A minibinder against a cucurbit NB-ARC domain

The target was an NB-ARC domain-containing protein from the Cucurbitaceae, and the sequence used may represent only one of its domains. NB-ARC domains are the nucleotide-binding switches of many plant immune receptors.

Target sequence: WTSLFQSLQKLLNTLLSLLDANLTQVEKLKITRESVQHKIHSARRNAEDIKPAVEEWLKKVDDFVRESDEILANEGGHGGLCSTYLVQRHKLSRKASKMVDEVLEMKNEGESFDMVSYKSVIPSVDCSLPKEPDFLDFESRKSIMEQIMDALSDGNVHRIGVYGMGGVGKTMLVKDILRKIVESKKPFDEVVTSTISQTPDFRSIQGQLADTLGLKFEQETIEGRAPILRKRLKMERSILVVLDDVWENIDLETIGIPSVEDHTGCKILFTTRNK

Starting minibinder, 64 residues: MYEVELPRYPPDSGEPQEGIVIASDDLELLESIGEDLIEFEGWDEAILRNADDPDGEIKRIKRR

Co-folded model of the target and the binder:
Amino acid sequence: WTSLFQSLQKLLNTLLSLLDANLTQVEKLKITRESVQHKIHSARRNAEDIKPAVEEWLKKVDDFVRESDEILANEGGHGGLCSTYLVQRHKLSRKASKMVDEVLEMKNEGESFDMVSYKSVIPSVDCSLPKEPDFLDFESRKSIMEQIMDALSDGNVHRIGVYGMGGVGKTMLVKDILRKIVESKKPFDEVVTSTISQTPDFRSIQGQLADTLGLKFEQETIEGRAPILRKRLKMERSILVVLDDVWENIDLETIGIPSVEDHTGCKILFTTRNK
Amino acid sequence: MYEVELPRYPPDSGEPQEGIVIASDDLELLESIGEDLIEFEGWDEAILRNADDPDGEIKRIKRR
């Protein structure tokens, strides 16, 4: 009897220690979640869209916390034989240990988020009253958007150009495409954009693309920046580069946009008034 | 590299005012895209060309 009581007390003390460790890690996970939520709140105030991986992580954390609370609520008293009690407590101890490992993994994942959002790059189109051309009504724009999205989904399509359309129509089309890609979560991991001036400034284009990527150049020259931008773009498995309102041919290699031979996951969408 | 161009003509002009251009190394893919867009999306024609040659037209596909 004394040996059995000592064994039961040792098992209970072990279980209580594991449950206390789990509660401590759950509290640390909640703190990490609040940090991520604060970053999300700040990003939404800046009109940025939240990355899907961050939203999925939040769901996983909320589900895990709910499961942990349910397990703790079900730890109420027990009845039954001592041998049944020992088996139940051993199973619960193993489950609690596994949950500690899971919570640590989720905490580390949450702490690894450097950027929780995409920058929302909507040109300042709302500063002026749009004048719709006859061919750019909502339904025509929606149909062309769907055709472009279908083509972008094909692994063998490398570039898409849209020409004509008037300035307002092109900007609205680009905005709709960007919104659709962000909402559908695929086919691109990242979307970067630049609005092109009438006299293209390659440094300005590099700067706009880098801002979207959270990249800061230490280099001042176009030639110094290009390799850095190219390396950063190649880090993304699939990326869409959007060049809005192109006036003339632009040397993408000089800017640092990889060719299809350099990065098959990099696709280009551009709009222009002329081909 | 190859391109397919799908021009859209206003009712009172023979000159395209808008269109899309799709580029690929796969000419058969571009031909299929052009045919599908003519048949299902109301484009009047598709122009296949070499991307590196402004005069390098390969084929025109027209509805009918």
């Amino acid at each position: 009897w004394t040996s059995l009581f000592q064994s039961l007390q040792k098992l209970l003390n072990t279980l209580l220690s594991l449950l206390d460790a789990n509660l401590t890690q759950v509290e640390k996970l909640k703190i990490t979640r609040e940090s991520v939520q604060h970053k999300i709140h700040s990003a939404r105030r800046n009109a940025e869209d939240i990355k899907p991986a961050v939203e999925e992580w939040l769901k996983k954390v909320d589900d895990f916390v709910r499961e942990s609370d349910e397990i703790l609520a079900n730890e109420g008293g027990h009845g039954g034989l001592c041998s049944t009690y020992l088996v139940q407590r051993h199973k619960l101890s193993r489950k609690a240990s596994k949950m500690v490992d899971e919570v640590l993994e989720m905490k580390n994942e949450g702490e690894s988020f450097d950027m929780v959002s995409y920058k929302s790059v909507i040109p300042s189109v709302d500063c002026s009253l749009p004048k719709e051309p006859d061919f750019l009504d909502f339904e025509s724009r929606k149909s062309i958007m769907e055709q472009i999205m279908d083509a972008l989904s094909d692994g063998n399509v490398h570039r898409i150009g849209v020409y004509g359309m008037g300035g307002v129509g092109k900007t609205m089309l680009v905005k709709d495409i960007l919104r659709k890609i962000v909402e559908s979560k695929k086919p691109f991991d990242e979307v970067v954009t630049s609005t092109i001036s009438q006299t293209p400034d390659f440094r300005s284009i590099q700067g706009q693309l880098a801002d979207t990527l959270g990249l800061k150049f230490e280099q001042e020259t176009i030639e110094g920046r290009a390799p850095i931008l190219r390396k950063r773009l190649k880090m993304e498995r699939s990326i869409l580069v959007v060049l809005d309102d192109v006036w003339e041919n632009i040397d993408l290699e000089t800017i640092g946009i990889p060719s299809v031979e350099d990065h098959t996951g990099c696709k280009i969408l551009f709009t222009t008034r002329n081909k | 590299m190859y391109e397919v161009e799908l021009p859209r003509y206003p009712p009172d002009s023979g000159e395209p005012q808008e269109g899309i251009v799709i580029a690929s190394d796969d000419l058969e893919l571009l031909e299929s895209i052009g045919e599908d867009l003519i048949e299902f999306e109301g484009w009047d024609e598709a122009i296949l060309r070499n991307a590196d040659d402004p005069d390098g037209e390969i084929k025109r596909i027209k509805r009918r």

The site centered on a target strand running from His158 to Tyr163. Loop residues Asp154, Asn156 and Val157 lay at one end, and Gly164 and Met165 at the other. Nearby were a helix bearing Ser143, Ile144, Gln147, Ile148 and Ala151, as well as Val260, Glu261 and Lys275. The binder laid its second strand along the target strand, while its helix and the following loop faced the target helix. Throughout, residues numbered up to 64 are the binder's, and those above 100 are the target's.

No experiment stands behind the structures or the binding outcomes; all are computed predictions. Each design was made from the running best, initially the starting binder, and compared with it.

Design 1. Given P10V+L29M+E41I, predicted binding to the target dropped sharply, and the variant was not carried forward. Pro10 had made no lasting contact, Leu29 in the binder's helix had rested against Asp154 and Asn156, and Glu41 in a loop had hydrogen-bonded to Ser143 and Gln147. Isoleucine cannot make those side-chain bonds, which may have contributed. However, the variant could not be placed reliably on the target, and the three substitutions could not be judged separately.

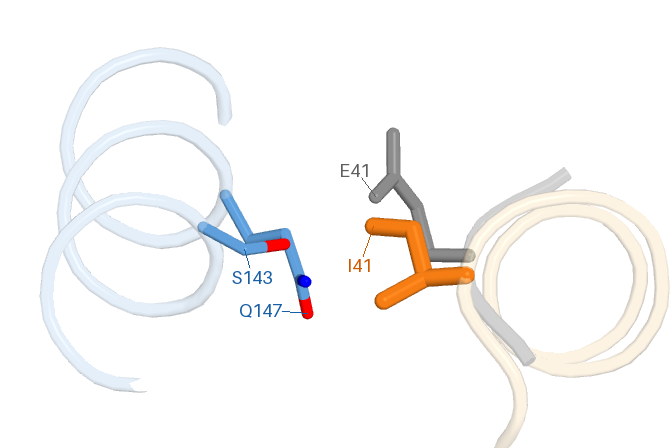
E41I near Ser143 and Gln147, with the variant laid onto the earlier pose, the old side chain gray, the new one orange and target residues blue. Throughout, dashed lines are the polar contacts of just the one model drawn; only those that persist from model to model count as bonds in the text.

Design 2. When P7I was modeled, the complex was strongly destabilized, so the starting binder remained the running best. Pro7, in the binder's first strand, had only grazed Tyr163, and the isoleucine variant had no dependable binding position. So slight a contact did not explain the loss. Proline restricts the backbone, and it may have helped hold this part of the binder in shape.

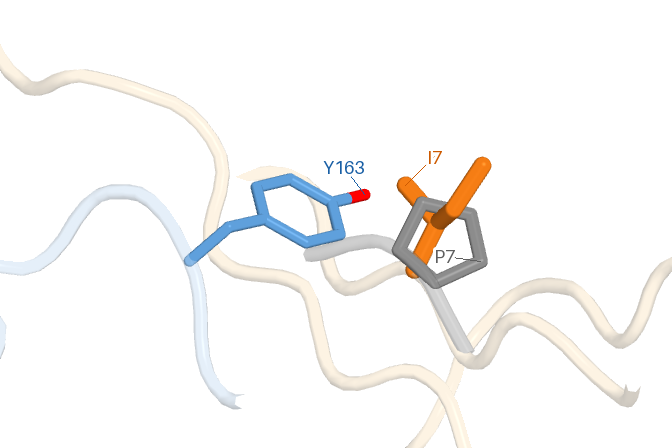
P7I beside the target's Tyr163, with the variant laid onto the earlier pose.

Design 3. Variant V21I+A23S+G42Q showed a predicted gain in affinity and became the running best. In the binder's second strand, Ile21 kept valine's backbone hydrogen bonding to Gly161 and its contact with Tyr163. Ser23 kept the backbone pairing with His158 and Arg159, although alanine's additional contact with Arg159 was absent from this model. In the loop, Gln42 brushed Ser143, Ile144 and Gln147, where glycine had made no regular contact. Slightly fuller coverage of the target could account for the gain, but no one substitution could be credited.

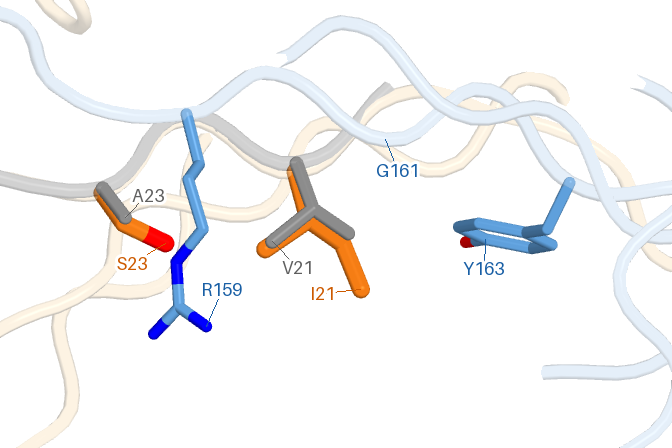
A23S and V21I with the target's Arg159, Gly161 and Tyr163.

Design 4. With I20L, the binder was predicted to hold the target about as well as the running best, and Ile20 was retained. This second-strand residue had lain against Val162. Leucine kept that contact and also reached Ile148 on the target helix. The nonpolar patch apparently accepted either isomer, and the extra neighbor brought no clear benefit.

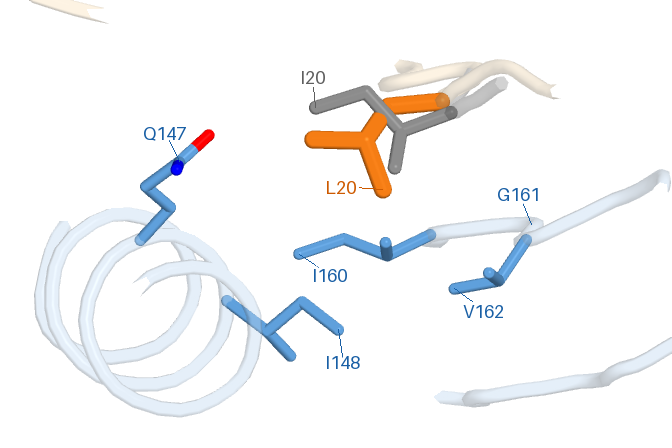
I20L among the target's Gln147, Ile148, Ile160, Gly161 and Val162, with the old binder laid onto the new pose.

Design 5. Predicted binding after I21E was essentially unchanged, and Ile21 stayed. Glutamate preserved the backbone pairing with Gly161 but exchanged isoleucine's contact with the Tyr163 ring for a salt bridge to Lys275. The two interactions may have been of similar worth. With an aromatic ring and a positive charge both within reach, this position could accommodate quite different chemistries.

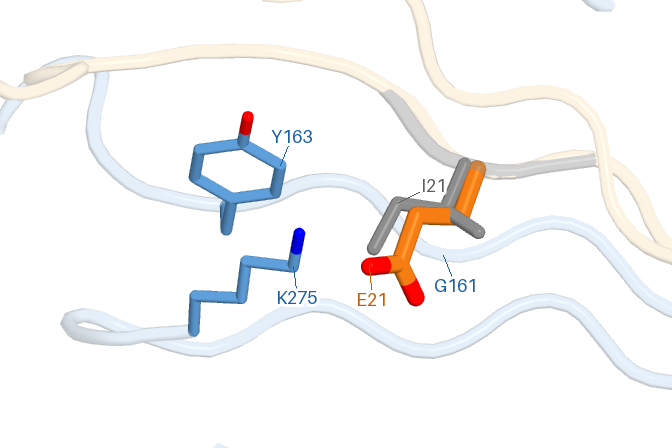
I21E with the target's Gly161, Tyr163 and Lys275.

Design 6. Following I33F, computed affinity was maintained at about the level of the running best, and the substitution was not adopted. Ile33, in the binder's helix, had only skimmed Val157, whereas the larger phenylalanine lay against Ala151, Asp154 and Val157. There was evidently room for a ring, but the contacts did not explain why filling that room brought no advantage.

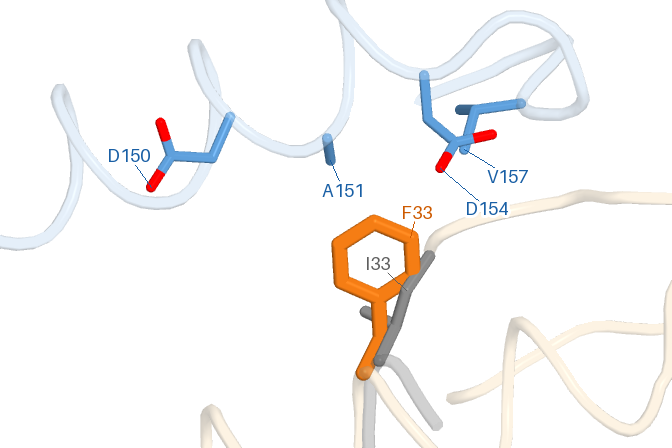
I33F near the target's Asp150, Ala151, Asp154 and Val157.

Design 7. Given M1L+I22T+L29Q, predicted binding fell steeply, and the variant was discarded. Met1 had touched His158, Ile22 in the second strand had nestled against Val157 and Ile160, and Leu29 had met Asp154 and Asn156. No trustworthy arrangement of the new complex emerged. Making positions 22 and 29 polar may have weakened the interface or the binder's own core. Leu29 had also been replaced in design 1, but both times alongside other substitutions, so its role remained unresolved.

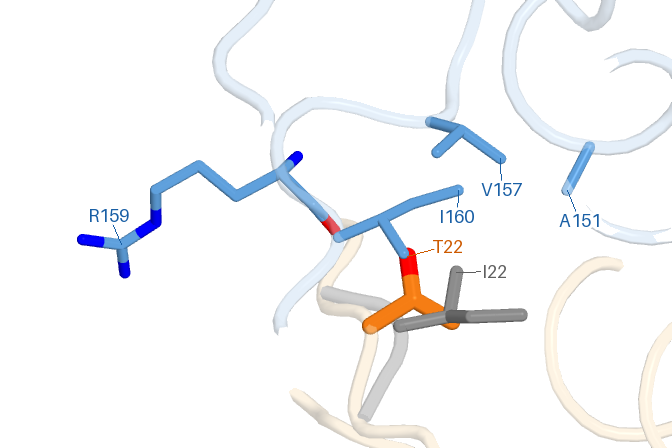
I22T near the target's Ala151, Val157, Arg159 and Ile160, with the variant laid onto the earlier pose.

Design 8. When S23A+Q42G+W43Y was modeled, the complex was destabilized, and design 3 remained the running best. Two of these substitutions restored starting residues: Ala23 regained its contact with Arg159, and Gly42 gave up glutamine's light touch on the target helix. In the same loop, Tyr43 still hydrogen-bonded to Gln147 but lacked tryptophan's contact with Ile144. Elsewhere, Ile20 lost Val162, while Glu3 gained a salt bridge to Arg159 and Glu41 recovered hydrogen bonds to Ser143 and Gln147. The added polar interactions may have failed to offset the lost nonpolar ones, though the responsible substitution was not isolated.

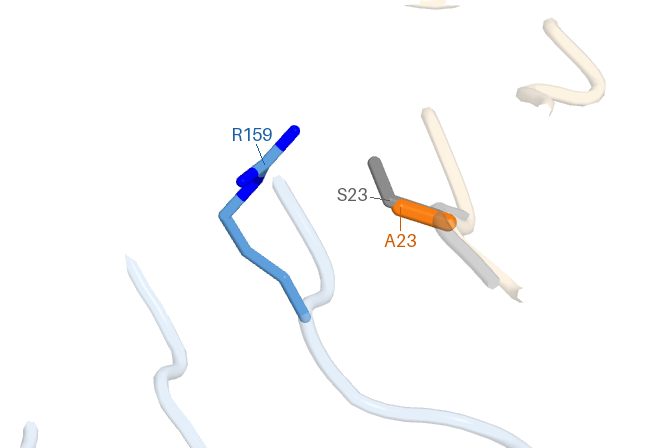
S23A beside the target's Arg159.

Design 9. Variant D25Y gave a gain in computed affinity and became the running best. Asp25, in the loop after the second strand, had made only marginal contact with Asn156 and His158. Tyrosine lay against His158 and Val260 and hydrogen-bonded to Glu261. Its ring could cover surface beyond aspartate's reach, and its hydroxyl suited an acidic partner. Removing a negative charge probably helped too, since Asp25 had sat close to Glu261 in the starting complex.

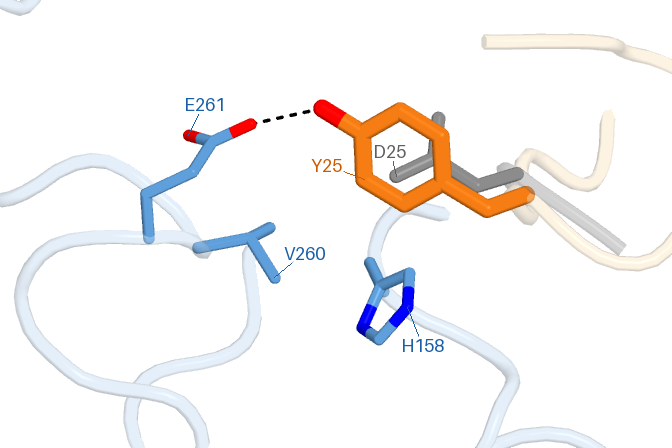
D25Y with the target's His158, Val260 and Glu261.

Design 10. With G19Y, the binder was predicted to hold the target far more loosely, and Gly19 was retained. This second-strand glycine had paired with Tyr163 through backbone hydrogen bonding, and the tyrosine variant found no credible placement. Glycine has only a hydrogen for a side chain and allows unusual backbone angles, so a bulky ring may have crowded the pairing or distorted the strand.

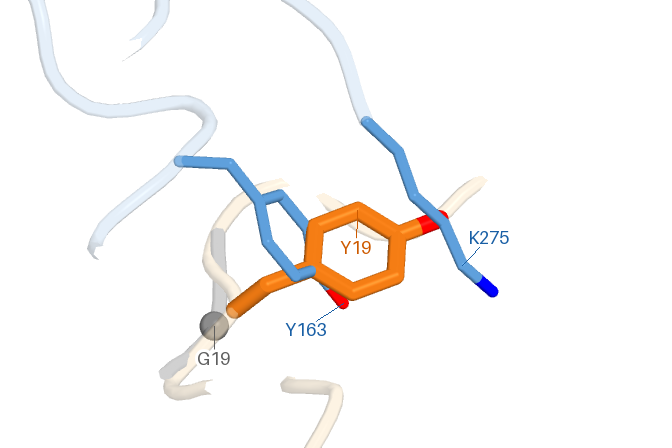
G19Y near the target's Tyr163 and Lys275, with the variant laid onto the earlier pose.

Design 11. Predicted binding after I22Y was reduced, so Ile22 stayed. Isoleucine had fitted against Val157 and Ile160. Tyrosine kept Ile160 but met Ala151 in place of Val157, and the binder's Ile20 shifted from Val162 to Ile148. These changes suggested that the long, polar-tipped ring disturbed a nonpolar patch better matched by a compact aliphatic side chain.

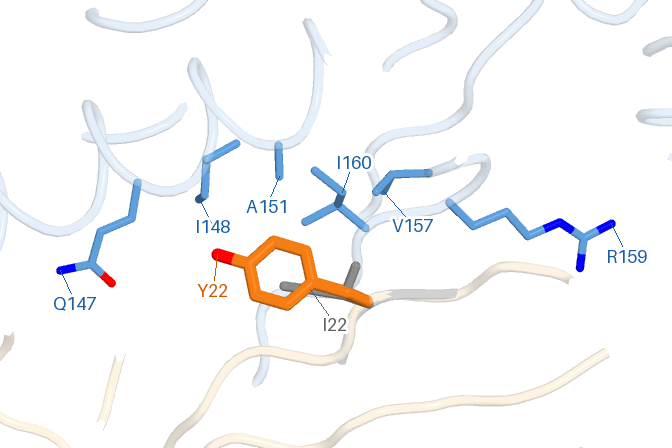
I22Y among the target's Gln147, Ile148, Ala151, Val157, Arg159 and Ile160.

Design 12. Following G19R, computed affinity decreased greatly relative to the running best, which was kept. As with tyrosine, the complex could not be modeled with confidence, leaving no assurance that the backbone pairing with Tyr163 survived. Repulsion from Lys275 was conceivable for arginine but could not explain the tyrosine result. A need for glycine's small size or backbone freedom fitted both.

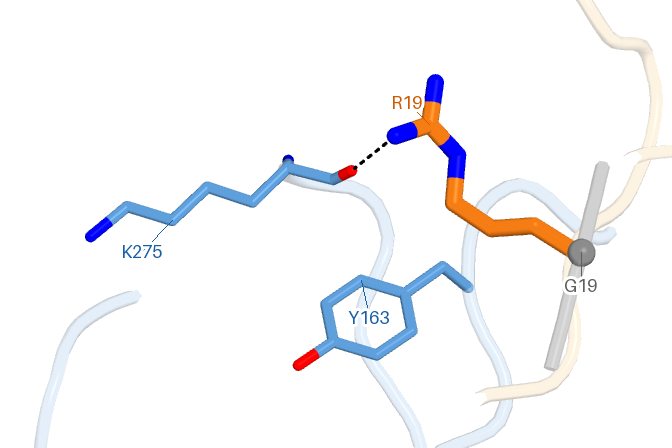
G19R near the target's Tyr163 and Lys275.

Design 13. Given M1W+E5W+E18Q, predicted binding dropped heavily, and none of the substitutions was kept. Trp1 extended methionine's contact with His158 to Arg159 and Val260, while Tyr25 lost His158 and Ser23 lost a contact it had made with Arg159 in the running best. In the first strand, Trp5 still hydrogen-bonded to Tyr163 but could not reproduce Glu5's salt bridge to Lys275. Gln18 kept Gly164 and added a hydrogen bond with Tyr163 involving the backbone, but lost Met165. The missing charge pair, competition around His158 and the lost Met165 contact were all plausible causes.

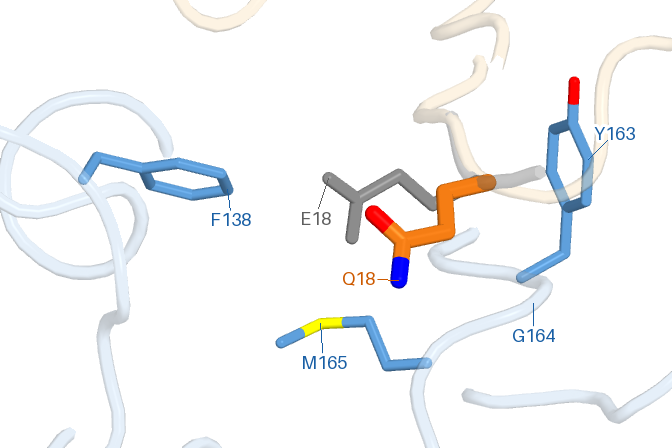
E18Q near the target's Phe138, Tyr163, Gly164 and Met165.

Design 14. When E18D+I33F+E41Q was modeled, the stability of the complex was largely unaffected, and design 9 remained the running best. Asp18, in the second strand, lost glutamate's contact with Gly164 but stayed against Met165 and hydrogen-bonded to its backbone. Phe33 again reached Ala151, Asp154 and Val157. Glu41 had hydrogen-bonded to the Lys142 backbone and touched Gln147 in the running best, whereas Gln41 made no persistent contact. Those Glu41 interactions therefore seemed dispensable, although gains and losses could have canceled.

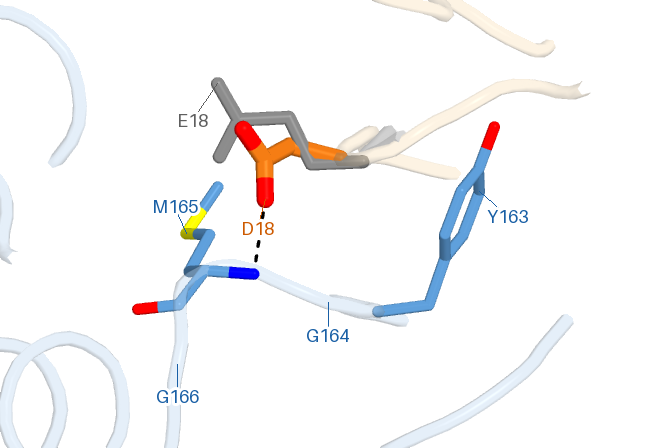
E18D with the target's Tyr163, Gly164, Met165 and Gly166.

Design 15. Variant E18F produced a predicted gain in affinity and became the running best. Phenylalanine touched the same target residues as glutamate, Gly164 and Met165, so the likely explanation was the character of the contact. A flat nonpolar ring can lie over a glycine backbone and against methionine without the cost of stripping water from a charge. This reading was consistent with the polar replacements, glutamine and aspartate, neither of which had appeared in an improved design.

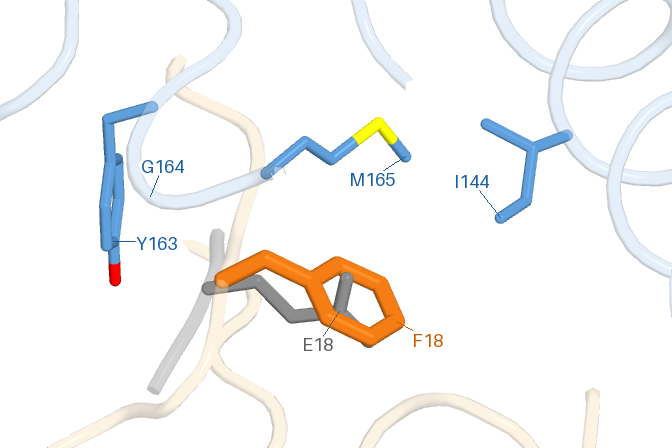
E18F with the target's Ile144, Tyr163, Gly164 and Met165.

Design 16. With I21V+S23A+Y25N, the binder was predicted to hold the target more loosely, and the variant was set aside. Val21 and Ala23 kept the backbone pairing and their respective contacts with Tyr163 and Arg159. The shorter Asn25 only grazed Asn156, His158, Val260 and Glu261, without tyrosine's close fit or hydrogen bond. New contacts from Arg8, Gln17 and Phe18 to Phe135 did not make up the difference. In light of design 9, losing Tyr25 was the likeliest cause, though the other substitutions may have contributed.

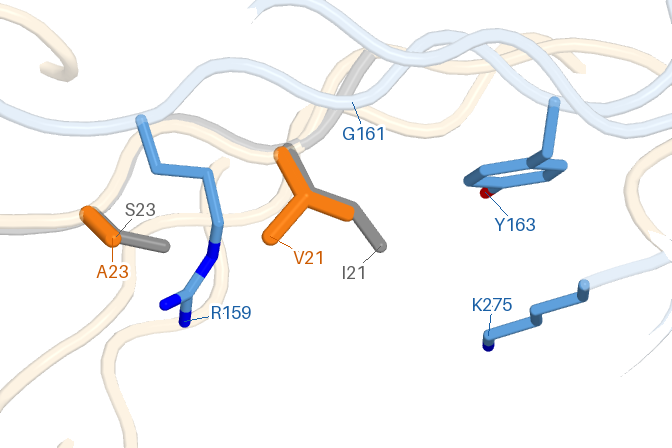
S23A and I21V with the target's Arg159, Gly161, Tyr163 and Lys275.

The best design overall was design 15, which carried E18F+V21I+A23S+D25Y+G42Q. It was predicted to bind far better than the starting binder, and its interface was modeled with confidence.

Final sequence: MYEVELPRYPPDSGEPQFGIIISSYDLELLESIGEDLIEFEQWDEAILRNADDPDGEIKRIKRR

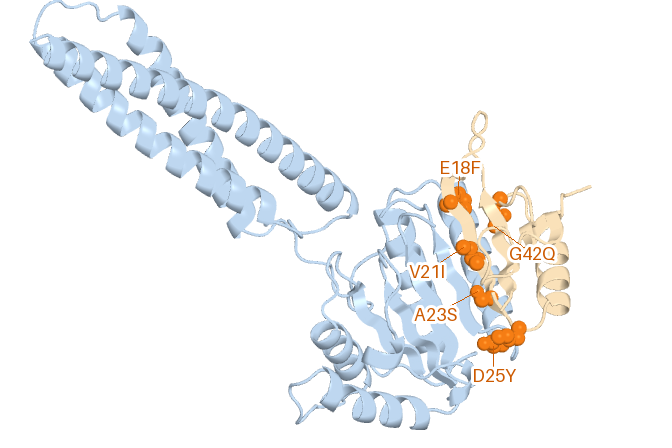
The whole final complex, with the target pale blue, the binder pale orange and the side chains that differ from the start as orange spheres.

The predictions favored a binder that paired its strand with the target's, using the backbones of positions 19, 21 and 23 to meet Tyr163, Gly161, Arg159 and His158. Along that strand, they favored glycine at 19, isoleucine or leucine at 20 against Val162, and isoleucine at 22 against Val157 and Ile160. Position 21 accepted either isoleucine against Tyr163 or glutamate toward Lys275. The clearest predicted gains came from an aromatic residue at each end: phenylalanine at 18 over Gly164 and Met165, and tyrosine at 25 against His158 and Val260, with a hydrogen bond to Glu261.

Around this core, the best model placed Glu5 against Lys275 and Tyr163, Leu29 against Asp154 and Asn156, and Gln42 and Trp43 against the target helix, although none was tested alone. The predictions argued against large side chains at 19, tyrosine at 22, short polar residues at 25, and replacing Pro7 with isoleucine. Additional contact alone, as at positions 20 and 33, did not improve predicted binding.